Antibody design against a DUF192 domain-containing protein

The target is a DUF192 domain-containing protein from Candidatus Kaiserbacteria.

Target sequence: MQNSAQTPLPVAATQNPASSTVRIGGETLRVTVAATEAARERGLSGRTGLLGDEGMLFVFPRDGTYAFWMKDMLFSIDIIWISPGGRIVHVAPNVSPATYPEDFVSPASARYVLEVPAGFVDAHGVKVGDIVGL

Starting heavy and light variable domains, each numbered sequentially: VH: EVQLVESGGGLVQPGGSLRLSCAASGFTFSDYLMHWVRQAPGKGLEWVAVINPKFGKTAYADSVKGRFTISADTSKNTAYLQMNSLRAEDTAVYYCARHGGDTEPVLAYWGQGTLVTVSS VL: DIQMTQSPSSLSASVGDRVTITCRASQDIGFSLAWYQQKPGKAPKLLIYSADKLQSGVPSRFSGSGSGTDFTLTISSLQPEDFATYYCQQFYDTPYTFGQGTKVEIK

Predicted structure:
């Protein structure tokens, strides 16, 4: 979930699918794609969970340092920041709804953020530097 | 075995209050979301509220927001629905339901329901 | 709020018939859809979660399909115990709205 100030979108936005698959940690996930500002702001807020093979992929039109938070979240997640080339640049594991209003921010620029069930990163050995098949 | 038993339903006048209970057993209570769903006589299902007992996070249907409060007591394995300012349109069978877990986020287990009748 | 519209509101069918029920969401909800069966005087029973995943203990004649806005519940060969009301529910966003229901009656 994202609720920090967004940079204005550039004229040259990228093309993104509405739903897709993502390969990460040896798994293939079904993802809902959040590619509009409204969809990204809503994120997983109001959801009651994710299936073990499910995630939400946030797609940004520009590289940036995007902050995420747990506003109105009902369950815990892992948050994974991904470079334009598909490399994981930051992970926030086991982020609890109780953390709001804390922001979770990648120290490096990302183009994508993947939210998955809490414990996914540990269960599949996912780490910074891994390649994600987008 | 997962069991959910609702209680506290009955007849109440408009503007009155009632507290429903959902006694849970057969699972680690704090690990699951608890919901209330209602069904007016002869009508369809209407979602009412949800609580995460571990973190105390809640959400409500617009029709009950400000009047109903969902809560949980993890020491008693019980969820509650406090219903205030009751209206005739709140007349329904009230079900409690548990989701299947964080990886099955749908209403997998249901109680048998308790009837609330709001009439003058 | 996300509106869920079921079609038809009711249908009559014979044992052995293939039955399809549709559910349309007012916005893209991905796979966040469940199907329930309810018999008179009973609590609903979960049949399908995540649009197409069969709940444990549910007969294989039930199946679900769809994503985004259009979803279908199929009963491949209707049995006497399948005469009931069927509801879809979205779990994408609060409030977690149900469809209005589809009553399946014996012909």
């Amino acid at each position: 979930m994202q609720n920090s100030a967004q940079t204005p979108l550039p004229v040259a936005a990228t093309q993104n699918p509405a739903s897709s698959t993502v390969r990460i940690g040896g798994e293939t996930l079904r993802v809902t794609v959040a590619a509009t500002e409204a969809a990204r702001e809503r994120g997983l807020s109001g959801r009651t969970g994710l299936l073990g093979d499910e995630g939400m992929l946030f797609v940004f039109p520009r590289d940036g340092t995007y902050a995420f938070w747990m506003k109105d979240m009902l369950f815990s997640i892992d948050i994974i920041w991904i470079s334009p080339g598909g490399r994981i640049v930051h992970v926030a594991p086991n982020v609890s709804p109780a953390t709001y209003p804390e922001d979770f921010v990648s120290p490096a620029s990302a183009r994508y953020v993947l939210e998955v069930p809490a414990g996914f990163v540990d269960a599949h050995g996912v780490k910074v530097g891994d390649i994600v098949g987008l | 075995e997962v069991q959910l038993v609702e209680s506290g339903g009955g007849l109440v006048q408009p503007g009155g209050s009632l507290r429903l209970s959902c006694a849970a057993s057969g699972f680690t209570f704090s690990d699951y979301l608890m919901h209330w769903v209602r069904q007016a006589p002869g009508k369809g299902l209407e979602w009412v509220a949800v609580i995460n007992p571990k973190f105390g996070k809640t959400a409500y249907a617009d029709s009950v927001k400000g009047r109903f409060t969902i809560s949980a007591d993890t020491s008693k394995n019980t969820a509650y629905l406090q219903m205030n300012s009751l209206r005739a349109e709140d007349t329904a069978v009230y079900y409690c339901a548990r989701h299947g877990g964080d990886t099955e986020p749908v209403l997998a287990y249901w109680g048998q329901g308790t009837l609330v009748t709001v009439s003058s | 709020d996300i509106q869920m519209t079921q079609s038809p509101s009711s249908l009559s069918a014979s044992v052995g018939d293939r039955v399809t029920i549709t559910c349309r969401a007012s916005q893209d909800i991905g796979f966040s859809l469940a199907w329930y069966q309810q018999k008179p005087g009973k609590a609903p029973k979960l049949l399908i979660y995540s649009a197409d995943k069969l709940q444990s203990g549910v007969p294989s004649r039930f199946s679900g399909s769809g994503s985004g806005t259009d979803f279908t519940l199929t009963i491949s060969s209707l049995q006497p115990e399948d005469f009931a009301t069927y509801y879809c529910q979205q779990f994408y966003d609060t409030p977690y709205t149900f469809g209005q229901g589809t009553k399946v009656e014996i012909k």

All structures and effects on binding here are computed predictions, not measurements.

Does the antibody bind the target better with heavy Leu33→Arg and light Ser32→Gly?

Result: No, it is predicted to bind worse. In the starting design, Leu33 in CDR-H1 rests against target Thr48, and Ser32 in CDR-L1 hydrogen-bonds to target Arg47. The mutant cannot be placed reliably on the target. A charge in a hydrophobic position or the missing hydroxyl could be responsible.

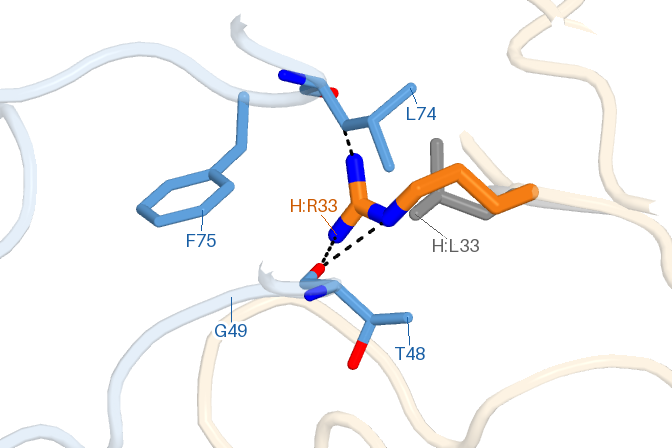
Heavy Leu33→Arg near target Thr48, Leu74 and Phe75, with the old side chain gray, the new one orange and target residues blue. Throughout, dashed lines are the polar contacts of just the one model drawn; only those that persist from model to model count as bonds in the text.

True or false: with heavy Leu33→Gly and light Phe31→His, the antibody no longer binds as well as the running best.

Result: True, it is expected to bind less well. Glycine removes the side chain that meets target Thr48, while histidine puts a smaller, more polar ring in CDR-L1 where Phe31 lies against target Arg30. Either may weaken the packing, but the mutant's position is too uncertain to tell.

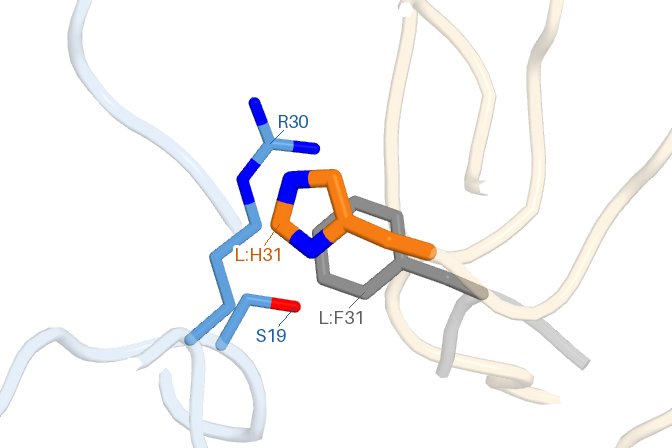
Light Phe31→His with target Ser19 and Arg30.

Might the mutant with heavy Asn52→Ile and light Asp52→Gln be expected to bind more poorly?

Result: Yes, poorer binding is expected. Heavy Asn52 in CDR-H2 hydrogen-bonds to the backbone of target Leu74, and light Asp52 in CDR-L2 forms a salt bridge with target Arg30. Isoleucine's side chain cannot hydrogen-bond and glutamine has no charge. Those losses are plausible causes, though no dependable structure emerges.

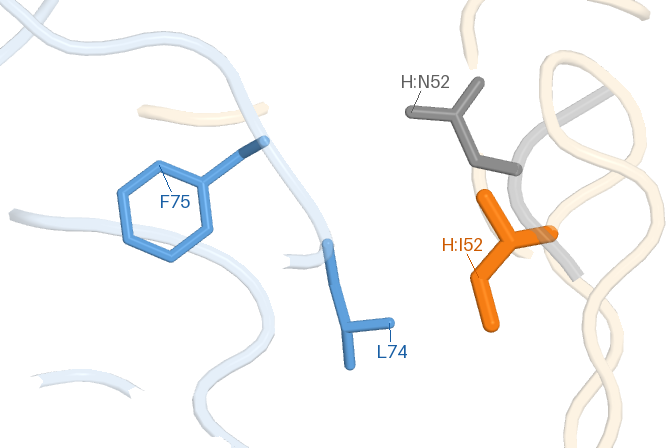
Heavy Asn52→Ile with target Leu74 and Phe75.

Do heavy Phe55→Leu and light Phe31→Ile do anything to binding at all?

Result: Yes, they are predicted to weaken it. Phe55 in CDR-H2 covers target Ser96, Pro97 and Ala98, at a helix, and Phe31 meets target Arg30. Flat rings often suit proline and arginine, so smaller aliphatic groups may fit less well. How this mutant sits remains unresolved.

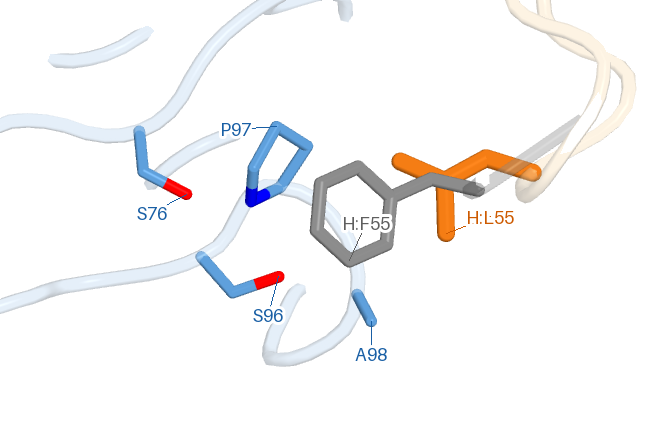
Heavy Phe55→Leu with target Ser96, Pro97 and Ala98.

If the running best acquires heavy Lys57→Trp and light Lys53→Tyr, which way would binding move?

Result: Downward, the prediction says. Lys57 in CDR-H2 touches target Pro97. Lys53 in CDR-L2 touches target Leu51 and pairs with target Asp53, though it also lies near the like-charged Arg30. The aromatic replacements add bulk and rule out that salt bridge, but without a trustworthy placement the cause stays open.

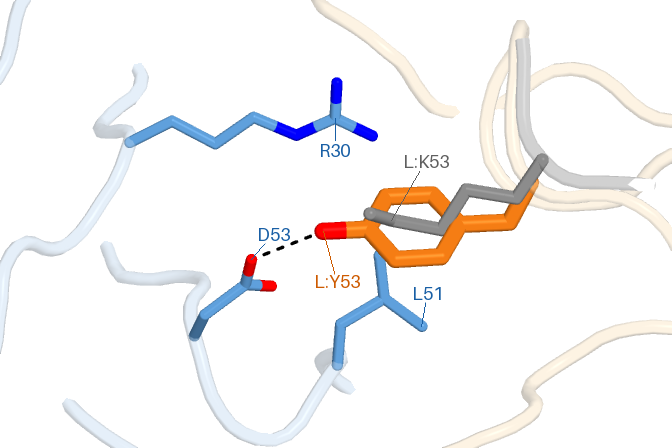
Light Lys53→Tyr with target Arg30, Leu51 and Asp53.

Would light Asp93→Tyr make the antibody better?

Result: Probably, yes; predicted binding is far better. Asp93 in CDR-L3 forms a salt bridge with target Arg42. Tyrosine instead lies along target Arg42, Ser45, Gly46 and Arg47 and hydrogen-bonds to the backbone of Gly43. Nearby, light Tyr92, Thr94 and Tyr96 gain hydrogen bonds to the same target loop, while heavy Pro105 and light Ser32 and Ser50 lose some. Covering this loop with a large ring seems worth more than the charge pair. This mutant becomes the running best.

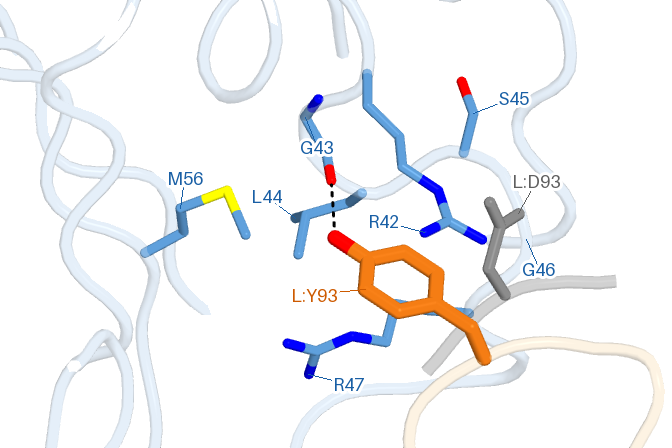
Light Asp93→Tyr with target Arg42 through Arg47.

Does the antibody bind better with light Gly30→Glu and light Thr94→Pro?

Result: No, it is predicted to bind far worse. Gly30 in CDR-L1 has no lasting contact, whereas glutamate reaches target Thr32. Thr94 in CDR-L3 hydrogen-bonds to the backbone of target Gly46, and proline merely touches that residue. Proline has neither a backbone NH nor a hydroxyl, making it a likely culprit, although glutamate may contribute.

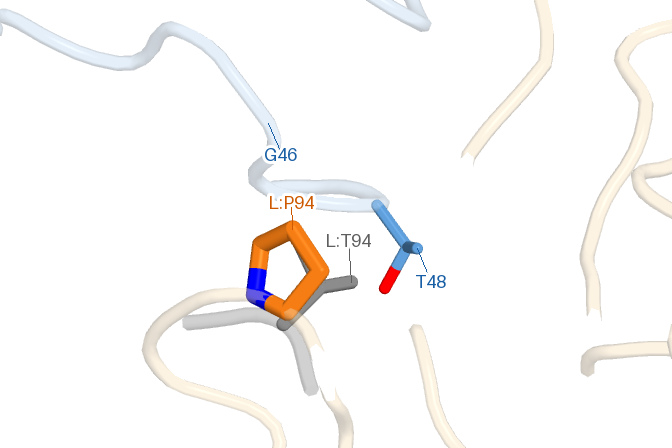
Light Thr94→Pro with target Gly46 and Thr48.

True or false: with heavy Leu33→Met and heavy Gly101→Ser, the antibody no longer binds as well as the running best.

Result: False; it is now predicted to bind better. Methionine keeps leucine's contact with target Thr48 and extends to Leu74 and Phe75. Position 101 in CDR-H3 has no steady contact before or after, though nearby heavy Asp102 loses its backbone bond to target Leu50. A flexible, uncharged chain may fill position 33 better than leucine, arginine or glycine, but serine could also help by shaping its loop. Both replacements carry forward.

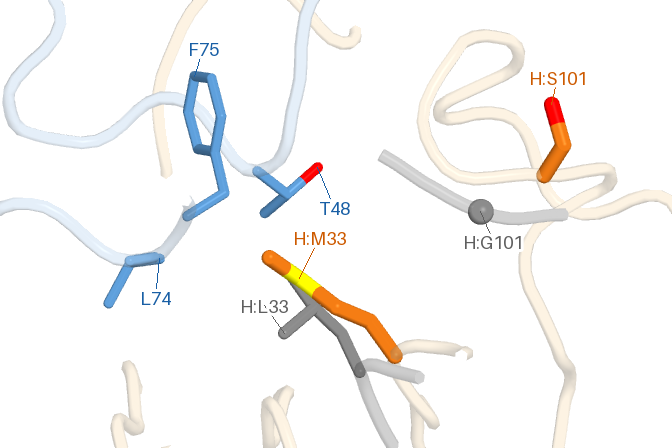
Heavy Leu33→Met and Gly101→Ser with target Thr48, Leu74 and Phe75.

Might the mutant with light Ser50→Ala and light Lys53→Arg be expected to bind more poorly?

Result: No; it should bind better. In CDR-L2, Ser50 hydrogen-bonds to target Arg30 and touches Leu51, while alanine only grazes them. Arginine retains lysine's salt bridge to target Asp53 but sits near the positive Arg30. These contacts do not explain the gain. Both replacements join the running best.

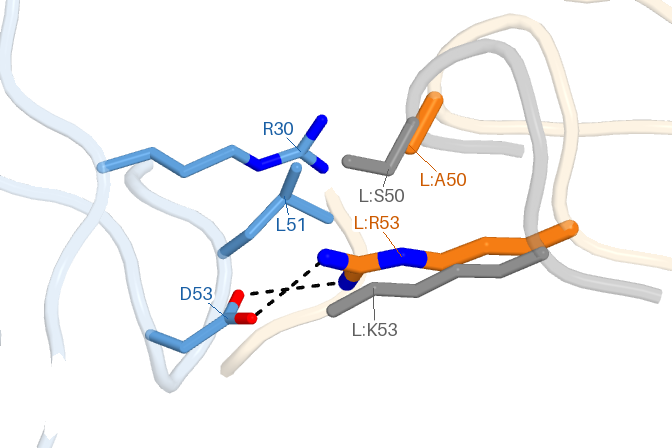
Light Lys53→Arg and Ser50→Ala with target Arg30, Leu51 and Asp53.

Does heavy Pro105→Gln do anything to binding at all?

Result: Yes, it weakens predicted binding. Pro105 in CDR-H3 nestles against target Gly49, Leu50 and Leu51. Glutamine hydrogen-bonds to target Arg47 and the Gly49 backbone but leaves both leucines. Heavy His99 also loses its hold on target Thr48, and heavy Thr103 its backbone bond to target Gly52. Proline's nonpolar ring and rigidity apparently outweigh the new polar contacts.

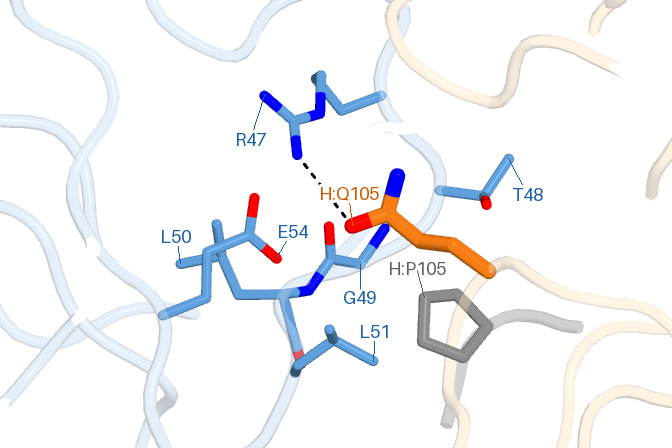
Heavy Pro105→Gln with target Arg47 through Leu51.

If the running best acquires heavy Thr103→Ile and light Tyr92→Asp, which way would binding move?

Result: Downward, by the prediction. Thr103 in CDR-H3 touches target Leu51, Gly52 and Pro117, with a backbone bond to Gly52. Isoleucine keeps Pro117 but bonds to the Leu50 backbone instead. In CDR-L3, aspartate preserves Tyr92's backbone bond to target Arg47 and trades ring packing for a salt bridge. As at light 93, a ring may serve better than a charge, but neither replacement is tested alone.

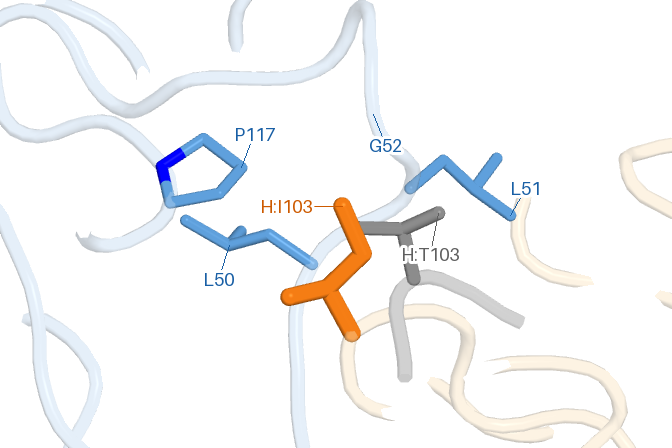
Heavy Thr103→Ile with target Leu50, Leu51, Gly52 and Pro117.

Would heavy Thr103→Lys and light Tyr49→Phe make the antibody better?

Result: Probably not; predicted binding looks about the same. Lysine gives up threonine's contacts and only brushes target Leu50, while heavy Glu104 picks up target Leu51. At framework position 49, phenylalanine meets Leu51 as tyrosine does. Thr103's contacts and the tyrosine hydroxyl thus seem dispensable, unless opposing effects cancel. The running best stays.

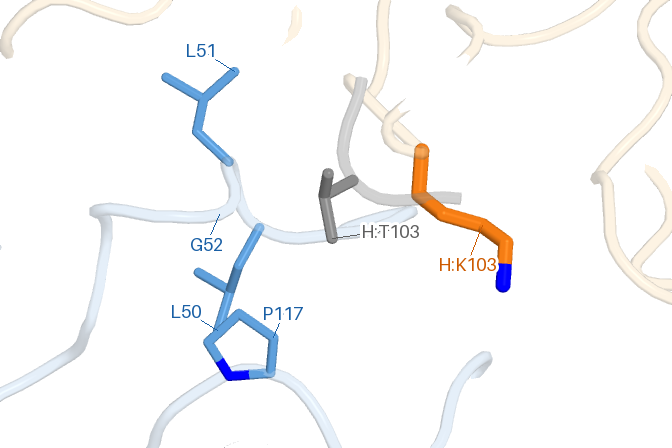
Heavy Thr103→Lys with target Leu50, Leu51, Gly52 and Pro117.

Does the antibody bind better with heavy Phe55→Val and light Tyr93→Ser?

Result: No, much worse binding is predicted. Valine scarcely reaches target Ser96 and Pro97, which phenylalanine covers. Serine keeps only faint contact with target Gly46 and Arg47, losing tyrosine's broad packing and its bond to Gly43. CDR-H3 loses contacts too. The drop fits the earlier value of Tyr93, though both missing rings may count.

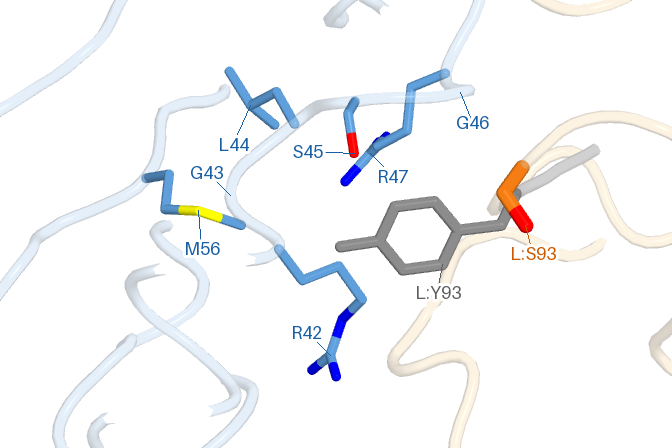
Light Tyr93→Ser with target Arg42 through Arg47.

True or false: with light Ser32→Ile and light Thr94→His, the antibody no longer binds as well as the running best.

Result: True, it is expected to bind less well. Isoleucine presses against target Arg47, which Ser32 now only skims. Histidine keeps the backbone-to-backbone bond with target Gly46 but lacks threonine's additional hydrogen bond there. Light Tyr92 loses its grip on target Arg47, and light Tyr93 its bond to target Gly43, suggesting that one or both larger side chains displace CDR-L3.

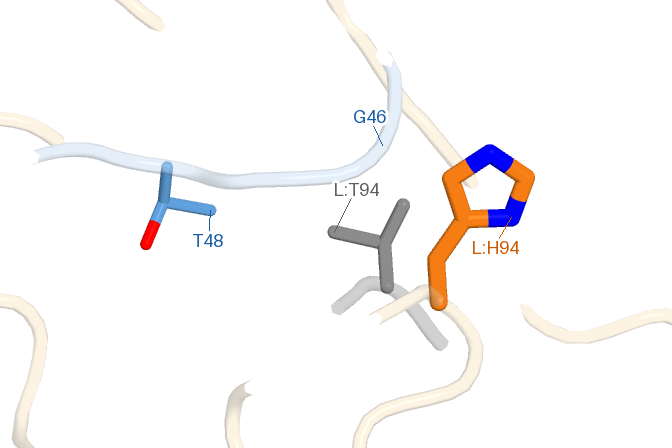
Light Thr94→His with target Gly46 and Thr48.

The overall best design carries heavy Leu33→Met and Gly101→Ser with light Ser50→Ala, Lys53→Arg and Asp93→Tyr. It is predicted to bind far better than the start, and its interface is modelled with confidence.

Final sequences: VH: EVQLVESGGGLVQPGGSLRLSCAASGFTFSDYMMHWVRQAPGKGLEWVAVINPKFGKTAYADSVKGRFTISADTSKNTAYLQMNSLRAEDTAVYYCARHGSDTEPVLAYWGQGTLVTVSS VL: DIQMTQSPSSLSASVGDRVTITCRASQDIGFSLAWYQQKPGKAPKLLIYAADRLQSGVPSRFSGSGSGTDFTLTISSLQPEDFATYYCQQFYYTPYTFGQGTKVEIK

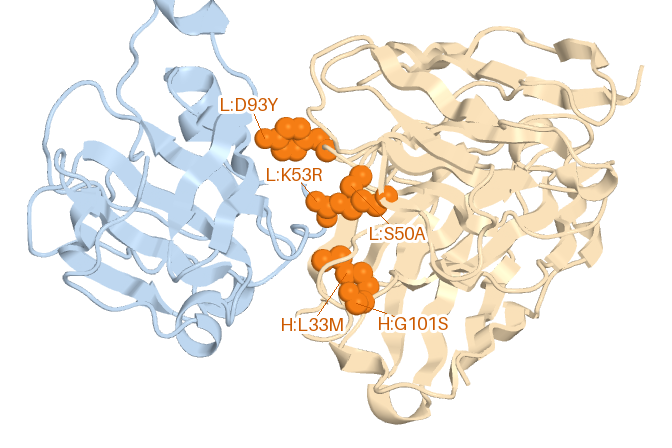
The final complex, with the target pale blue, the antibody pale orange and side chains that differ from the start as orange spheres.

The predictions favor an antibody that closely covers the target stretch from Arg42 to Asp53. The clearest preferences, each tested alone, are tyrosine at light 93 over Arg42 to Arg47, and proline at heavy 105 against Gly49 to Leu51. Light Tyr96 and heavy His99 hydrogen-bond to target Thr48, though neither is varied.

Paired replacements give more tentative support to aromatic rings at light 31, light 92 and heavy 55, facing target Arg30, Arg47 and Pro97 respectively. They also favor methionine at heavy 33 reaching target Leu74 and Phe75, asparagine at heavy 52 for the Leu74 backbone, threonine at light 94 for Gly46, and a positive charge at light 53 for target Asp53. Heavy 103 and light 49 appear more tolerant.

The predictions advise against shrinking the aromatic contacts, placing bulk or proline at light 32 and 94 respectively, and trading close packing for a salt bridge or extra hydrogen bonds.